A binder for the Group-specific protein from Bacillaceae must cover a largely helical surface on which valine, leucine and isoleucine side chains lie among serines, tyrosines and charged residues. The chemical problem is to bury the nonpolar groups without stranding the polar ones away from water or a partner. Every structure described here is computed, and every binding outcome is inferred from those models rather than measured.

Target sequence: MPEKEKVLKIKEFSDDIVRKVLHDEYSPDAHSLKNVVELLSRSVYDLSEMYLNDQCNHEETLKGTLAKMKIACNTVDQNRIKTP

Starting design, a helical minibinder of 72 residues: SLIKKIIKEIKKTKNPPKKLILYILLIINSLFENPPEEAFDIIEEFLEKLGGPYSKIMKSISKMFSKIFKNN

Co-folded model of the target and the binder:
């Protein structure tokens, strides 16, 4: 997958996570919140490391970030509970 | 814009774990959009708790993503 496509998918997952977290139906338990926080924090760390480290493999880093964003999005989906 | 919605929810929510998620989402969304100055103030406050250099790093990463999207 080209670098541009990975970045676009990361953005799509980010947008999806925002919409779900802001939705009135989002009601996470404490365990799920910790997992989402960890995944998103590591994603930010990976992107920062990619920029700061000249020897960082962009493809490998973006692949890992994409995987973490996907898992975070799925975790947020699983915590979705409809509220009035 | 999603950034404005995130900022509004950060100010409104009393749930510390949800507030933490919203701060991180604000950072990520600020990489992809031109955030208002208020967003940088909120991010800087949060990053001070995590270790101060991240605001400079986040601005640099945002420039990189803008270049990728515009040039391709």
């Amino acid at each position: 997958m080209p670098e541009k496509e990975k970045v676009l998918k990361i953005k799509e997952f980010s947008d999806d996570i925002v919409r779900k977290v802001l939705h009135d139906e989002y009601s996470p338990d404490a365990h799920s919140l910790k997992n989402v926080v960890e995944l998103l924090s590591r994603s930010v760390y990976d992107l920062s490391e990619m920029y700061l480290n000249d020897q960082c493999n962009h493809e490998e880093t973006l692949k890992g970030t994409l995987a973490k964003m996907k898992i975070a999005c799925n975790t947020v989906d699983q915590n979705r509970i409809k509220t009035p | 814009s999603l950034i404005k919605k995130i900022i509004k929810e950060i100010k409104k929510t009393k749930n510390p774990p949800k507030k933490l998620i919203l701060y991180i989402l604000l950072i990520i969304n600020s990489l992809f959009e031109n955030p208002p100055e208020e967003a940088f103030d909120i991010i800087e406050e949060f990053l001070e708790k995590l270790g101060g250099p991240y605001s400079k790093i986040m601005k640099s990463i945002s420039k990189m993503f803008s270049k990728i999207f515009k040039n391709n």

Each variant mutates the binder and is compared with the reference, the best design up to that point.

## Leu25Tyr

Leu25Tyr, in helix 2, is predicted to weaken binding. The leucine lies against target Ile17, Val18, Val21 and Leu40, whereas the tyrosine variant cannot be placed reliably on the target. A larger ring with a hydroxyl probably fits this aliphatic patch poorly.

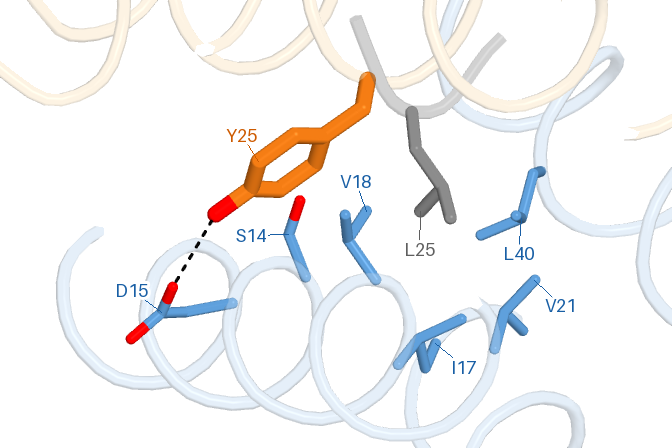
Leu25Tyr, with the old side chain in gray, the new one in orange and target residues, including Ile17, Val18, Val21 and Leu40, in blue. In every panel, a dashed line is a polar contact in that particular model; some don't hold up in repeat predictions, and the text doesn't count them.

## Phe65Ile

With Phe65Ile in helix 4, predicted affinity is essentially unchanged. Phenylalanine touches target Val7 and Leu47, while the shorter isoleucine finds no lasting partner. Those contacts appear dispensable, and the starting design remains the reference.

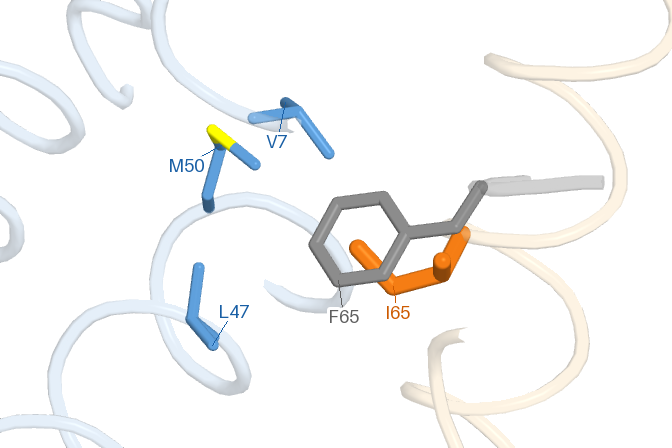
Phe65Ile beside target Val7, Leu47 and Met50.

## Asn29His

Asn29His, in helix 2, leaves predicted binding about the same. Asparagine forms a hydrogen bond with target Ser14. The histidine model is too uncertain to show whether the imidazole takes over that role, and the mutation is not kept.

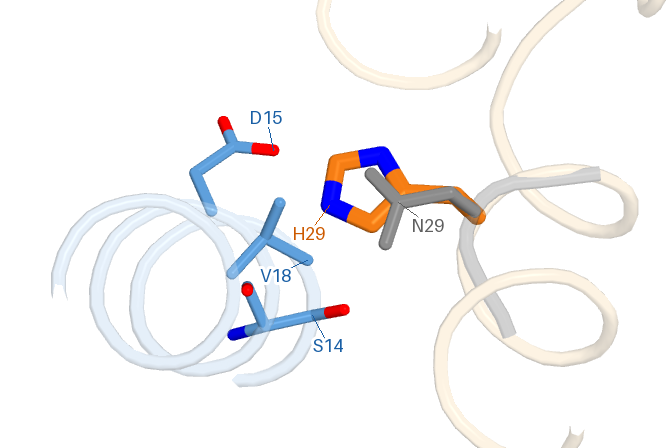
Asn29His near target Ser14, Asp15 and Val18.

## Tyr54Lys

The loop mutation Tyr54Lys is predicted to strengthen binding. Neither residue contacts the target consistently, but the neighboring helix 4 changes partners. Binder Ser60, Met64 and Lys67 gain contacts with target Tyr45, Ser48 and Leu52, respectively, while binder Met64 leaves target Met50 and binder Phe65 leaves target Leu47. The benefit may therefore come indirectly, from a reseating of this helix. This variant becomes the reference.

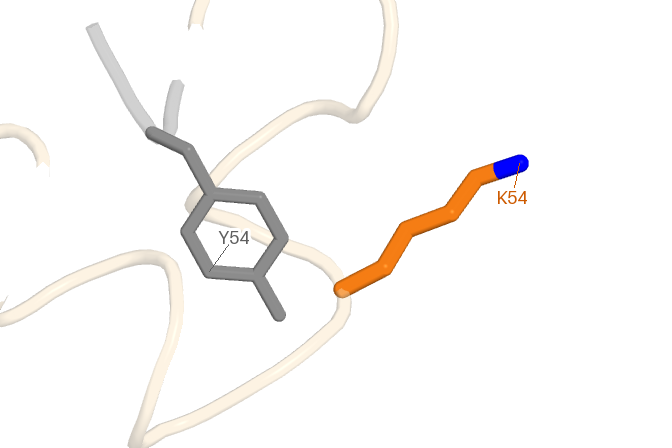
Tyr54Lys, with the old binder overlaid on the new pose and no target residue near enough to draw.

## Ile28Glu

When Ile28Glu is introduced into helix 2, predicted affinity decreases. Both side chains reach target Val44 and Met69, so the difference probably lies in their chemistry. A carboxylate is costly to remove from water, and these nonpolar neighbors offer it little in return.

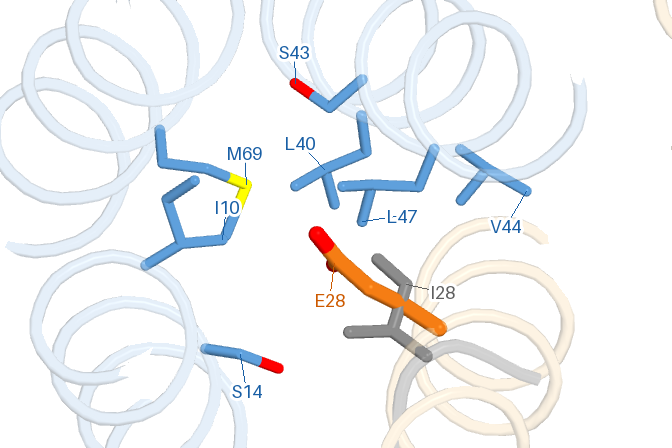
Ile28Glu among target residues including Leu40, Val44 and Met69.

## Ile57Leu

Ile57Leu, in helix 4, is expected to reduce affinity. In the reference, isoleucine rests against target Ser41 and Tyr45, but leucine only grazes target Ser48. Binder Ser60, Ile61 and Lys67 also lose their respective contacts with target Tyr45, Val44 and Leu52. Because the two side chains are isomers, branching rather than size seems to govern how the helix sits.

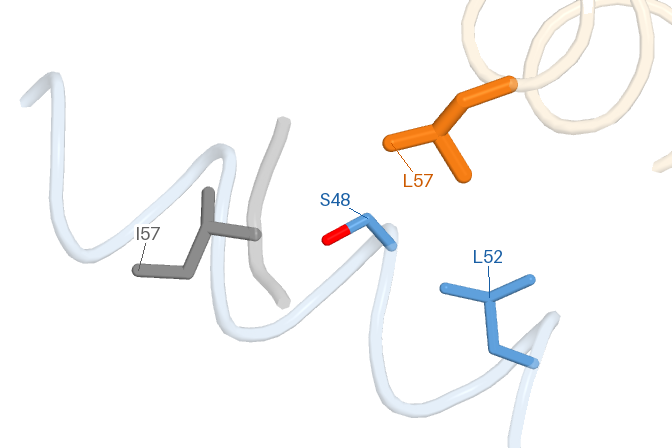
Ile57Leu near target Ser48 and Leu52, with the old binder overlaid on the new pose.

## Lys5Asn+Ile28Asp

For Lys5Asn+Ile28Asp, predicted binding is far weaker. Binder Lys5, in helix 1, only brushes target Leu22, whereas binder Ile28 meets target Val44 and Met69. The double mutant has no dependable pose. A carboxylate at position 28 is the likelier cause, given the glutamate result, although the two mutations are not separated.

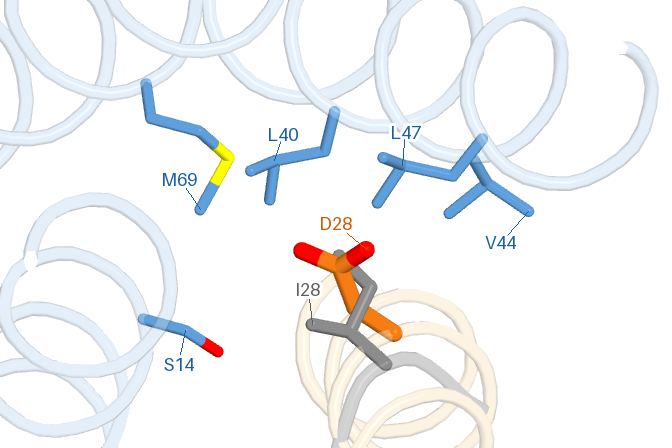
Ile28Asp with target Ser14, Leu40, Val44, Leu47 and Met69.

## Lys5Trp+Lys67Met

Together, Lys5Trp+Lys67Met are predicted to weaken binding. Tryptophan turns a marginal contact into packing against target Arg19 and Leu22, methionine keeps the helix 4 contact with target Leu52, and binder Leu22 now meets target Leu22. These added contacts do not explain the decline, which cannot be assigned to either mutation.

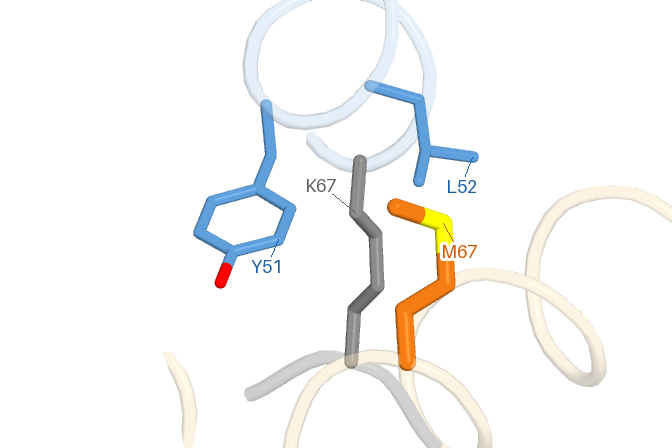
Lys67Met beside target Tyr51 and Leu52.

## Lys56Ile

Lys56Ile makes no appreciable difference to predicted affinity. Both side chains merely skim target Tyr45 from helix 4, so the more hydrophobic one probably buries little extra surface. Lysine is retained.

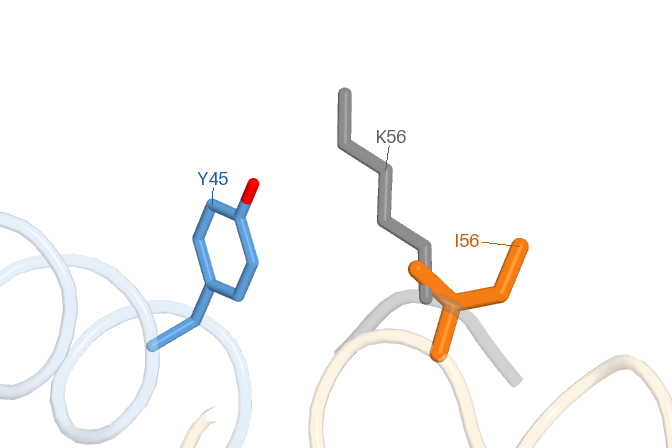
Lys56Ile next to target Tyr45.

## Phe32Tyr

With Phe32Tyr in helix 2, predicted affinity decreases sharply. The phenyl ring nestles against target Val7, Ile10 and Lys11, and adding a hydroxyl leaves the binder without a well-defined placement. The site may have neither room nor a hydrogen-bond partner for the extra oxygen.

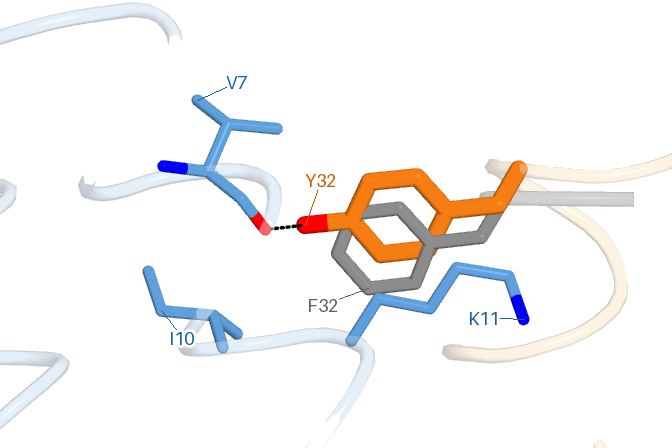
Phe32Tyr with target Val7, Ile10 and Lys11.

## Met64His

Met64His, in helix 4, gives weaker predicted binding. Methionine lies across target Ser48 and Leu52, while histidine instead touches target Tyr51 and hydrogen-bonds to it. Binder Ser60 and Lys67 also part from target Tyr45 and Leu52. The new bond apparently does not compensate for the packing that a flexible, nonpolar chain supports.

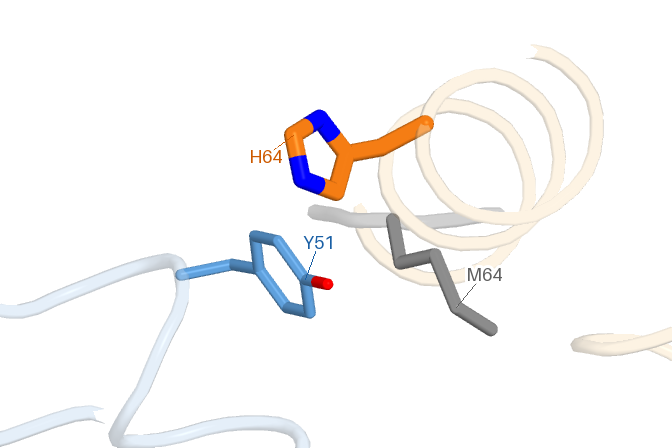
Met64His beside target Tyr51, with the old binder overlaid on the new pose.

## Phe40Ala+Met64Lys

Phe40Ala+Met64Lys is expected to reduce affinity greatly. The modelled complex is unreliable, so only the original contacts offer guidance. Lysine puts a charge where methionine meets target Ser48 and Leu52. Binder Phe40, in helix 3, has no persistent target contact, but removing its ring might loosen the binder's own fold. Either mutation or both could be responsible.

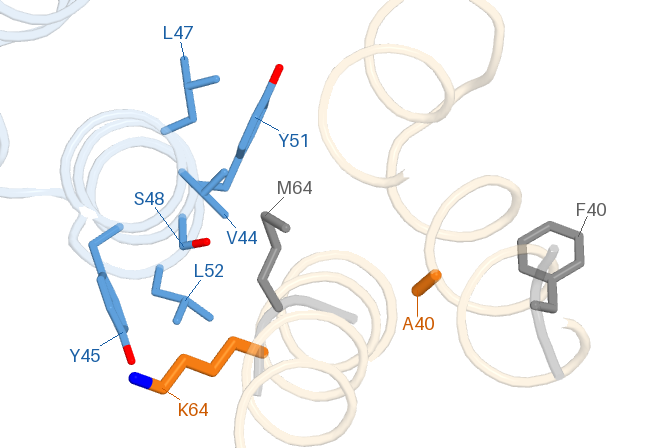
Phe40Ala+Met64Lys with target residues including Ser48, Tyr51 and Leu52.

## Lys5Glu+Phe69Arg

With Lys5Glu+Phe69Arg, predicted affinity increases. Glutamate, like lysine, makes only glancing contact with target Leu22. At binder position 69 in helix 4, neither the reference's phenylalanine nor the new arginine engages the target steadily. The contacts therefore do not explain the gain, and neither mutation can be credited alone. Both join Tyr54Lys in the new reference.

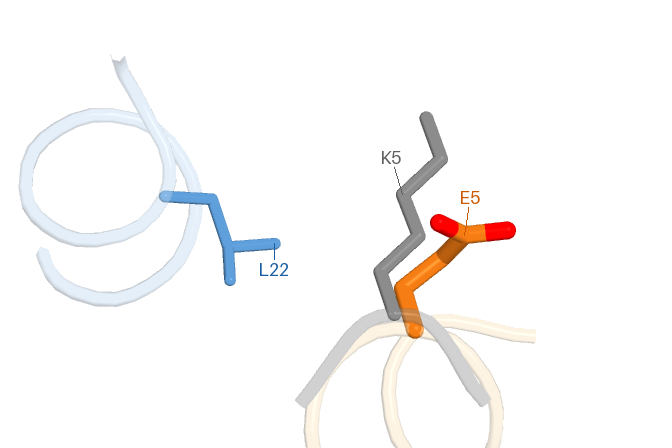
Lys5Glu near target Leu22.

## Glu38Lys

The charge reversal Glu38Lys, in helix 3, is predicted to weaken binding markedly. Neither side chain has a stable target partner, yet binder Ile21 loses target Tyr26, and binder Ile57 and Ser60 both lose target Tyr45. An indirect electrostatic effect on the binder's shape or orientation is plausible.

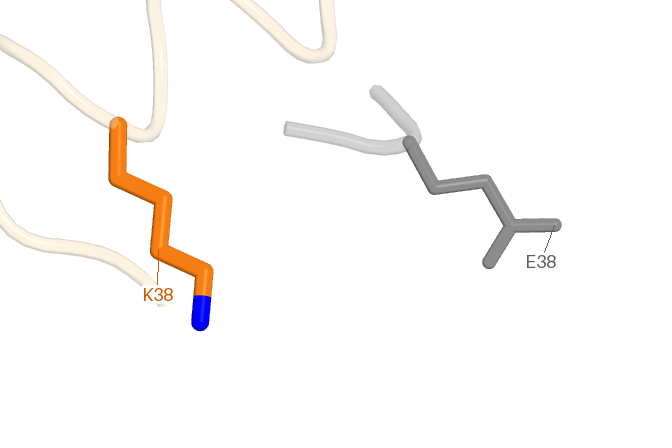
Glu38Lys, with the old binder overlaid on the new pose and no target residue close enough to show.

## Ile61Ala

Ile61Ala, in helix 4, is expected to enhance affinity. Isoleucine presses against target Val44, whereas alanine only lightly touches target Val44 and Ser48, and binder Ile57 gains contact with target Ser41. The smaller side chain may let the helix settle more favorably against the target. The mutation is carried into the reference.

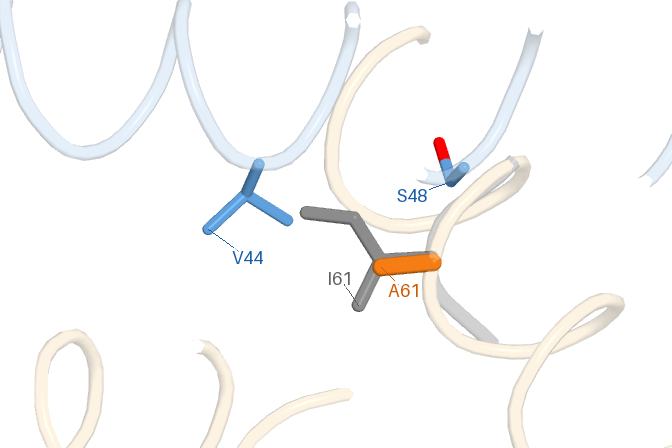
Ile61Ala facing target Val44 and Ser48.

## Pro17Ser+Leu25Ile

For Pro17Ser+Leu25Ile, both in helix 2, predicted binding is weaker. Serine preserves proline's contact with target Leu33. Isoleucine keeps target Ile17, Val18 and Leu40 but exchanges target Val21 for the polar Ser14. Altered packing at position 25 or the loss of proline's rigidity could account for the result, and neither mutation is kept.

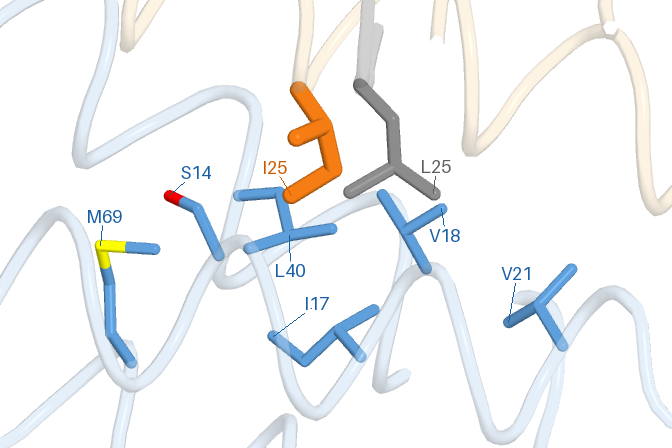
Leu25Ile among target residues including Ser14, Ile17, Val18, Val21 and Leu40.

## The resulting interface

The best design overall carries Lys5Glu+Tyr54Lys+Ile61Ala+Phe69Arg. Its interface is modelled with confidence, and its predicted binding is far stronger than that of the starting design.

Final sequence: SLIKEIIKEIKKTKNPPKKLILYILLIINSLFENPPEEAFDIIEEFLEKLGGPKSKIMKSASKMFSKIRKNN

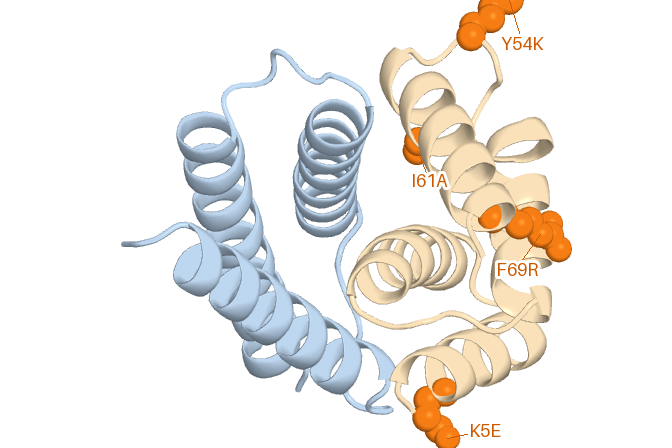
The whole final complex, with the target in pale blue, the binder in pale orange and side chains that differ from the start as orange spheres.

The predictions favor a closely fitted nonpolar face on binder helix 2. Leu25 covers target Ile17, Val18, Val21 and Leu40; Ile28 meets target Leu40, Val44 and Met69; and Phe32 lies against target Val7, Ile10 and Lys11. Binder Ile21 and Ile24 extend this face but are untested, and binder Asn29 adds a hydrogen bond to target Ser14 whose value is uncertain.

On helix 4, the models prefer β-branched Ile57 against target Ser41 and Tyr45, a small residue at position 61, and flexible, nonpolar Met64 against target Ser48, Tyr51 and Leu52. In this arrangement, binder Ser60 hydrogen-bonds to target Ser48 and Glu49. Away from the main contacts, they favor binder Lys54, Glu38 and the pairing of Glu5 with Arg69.

For predicted affinity, the changes to avoid in the binder are tyrosine at 25 or 32, a carboxylate at 28, leucine at 57, lysine at 38, and histidine or probably lysine at 64. An added contact or hydrogen bond is not in itself a sign of stronger predicted binding, which seems to depend more on how each helix fits as a whole.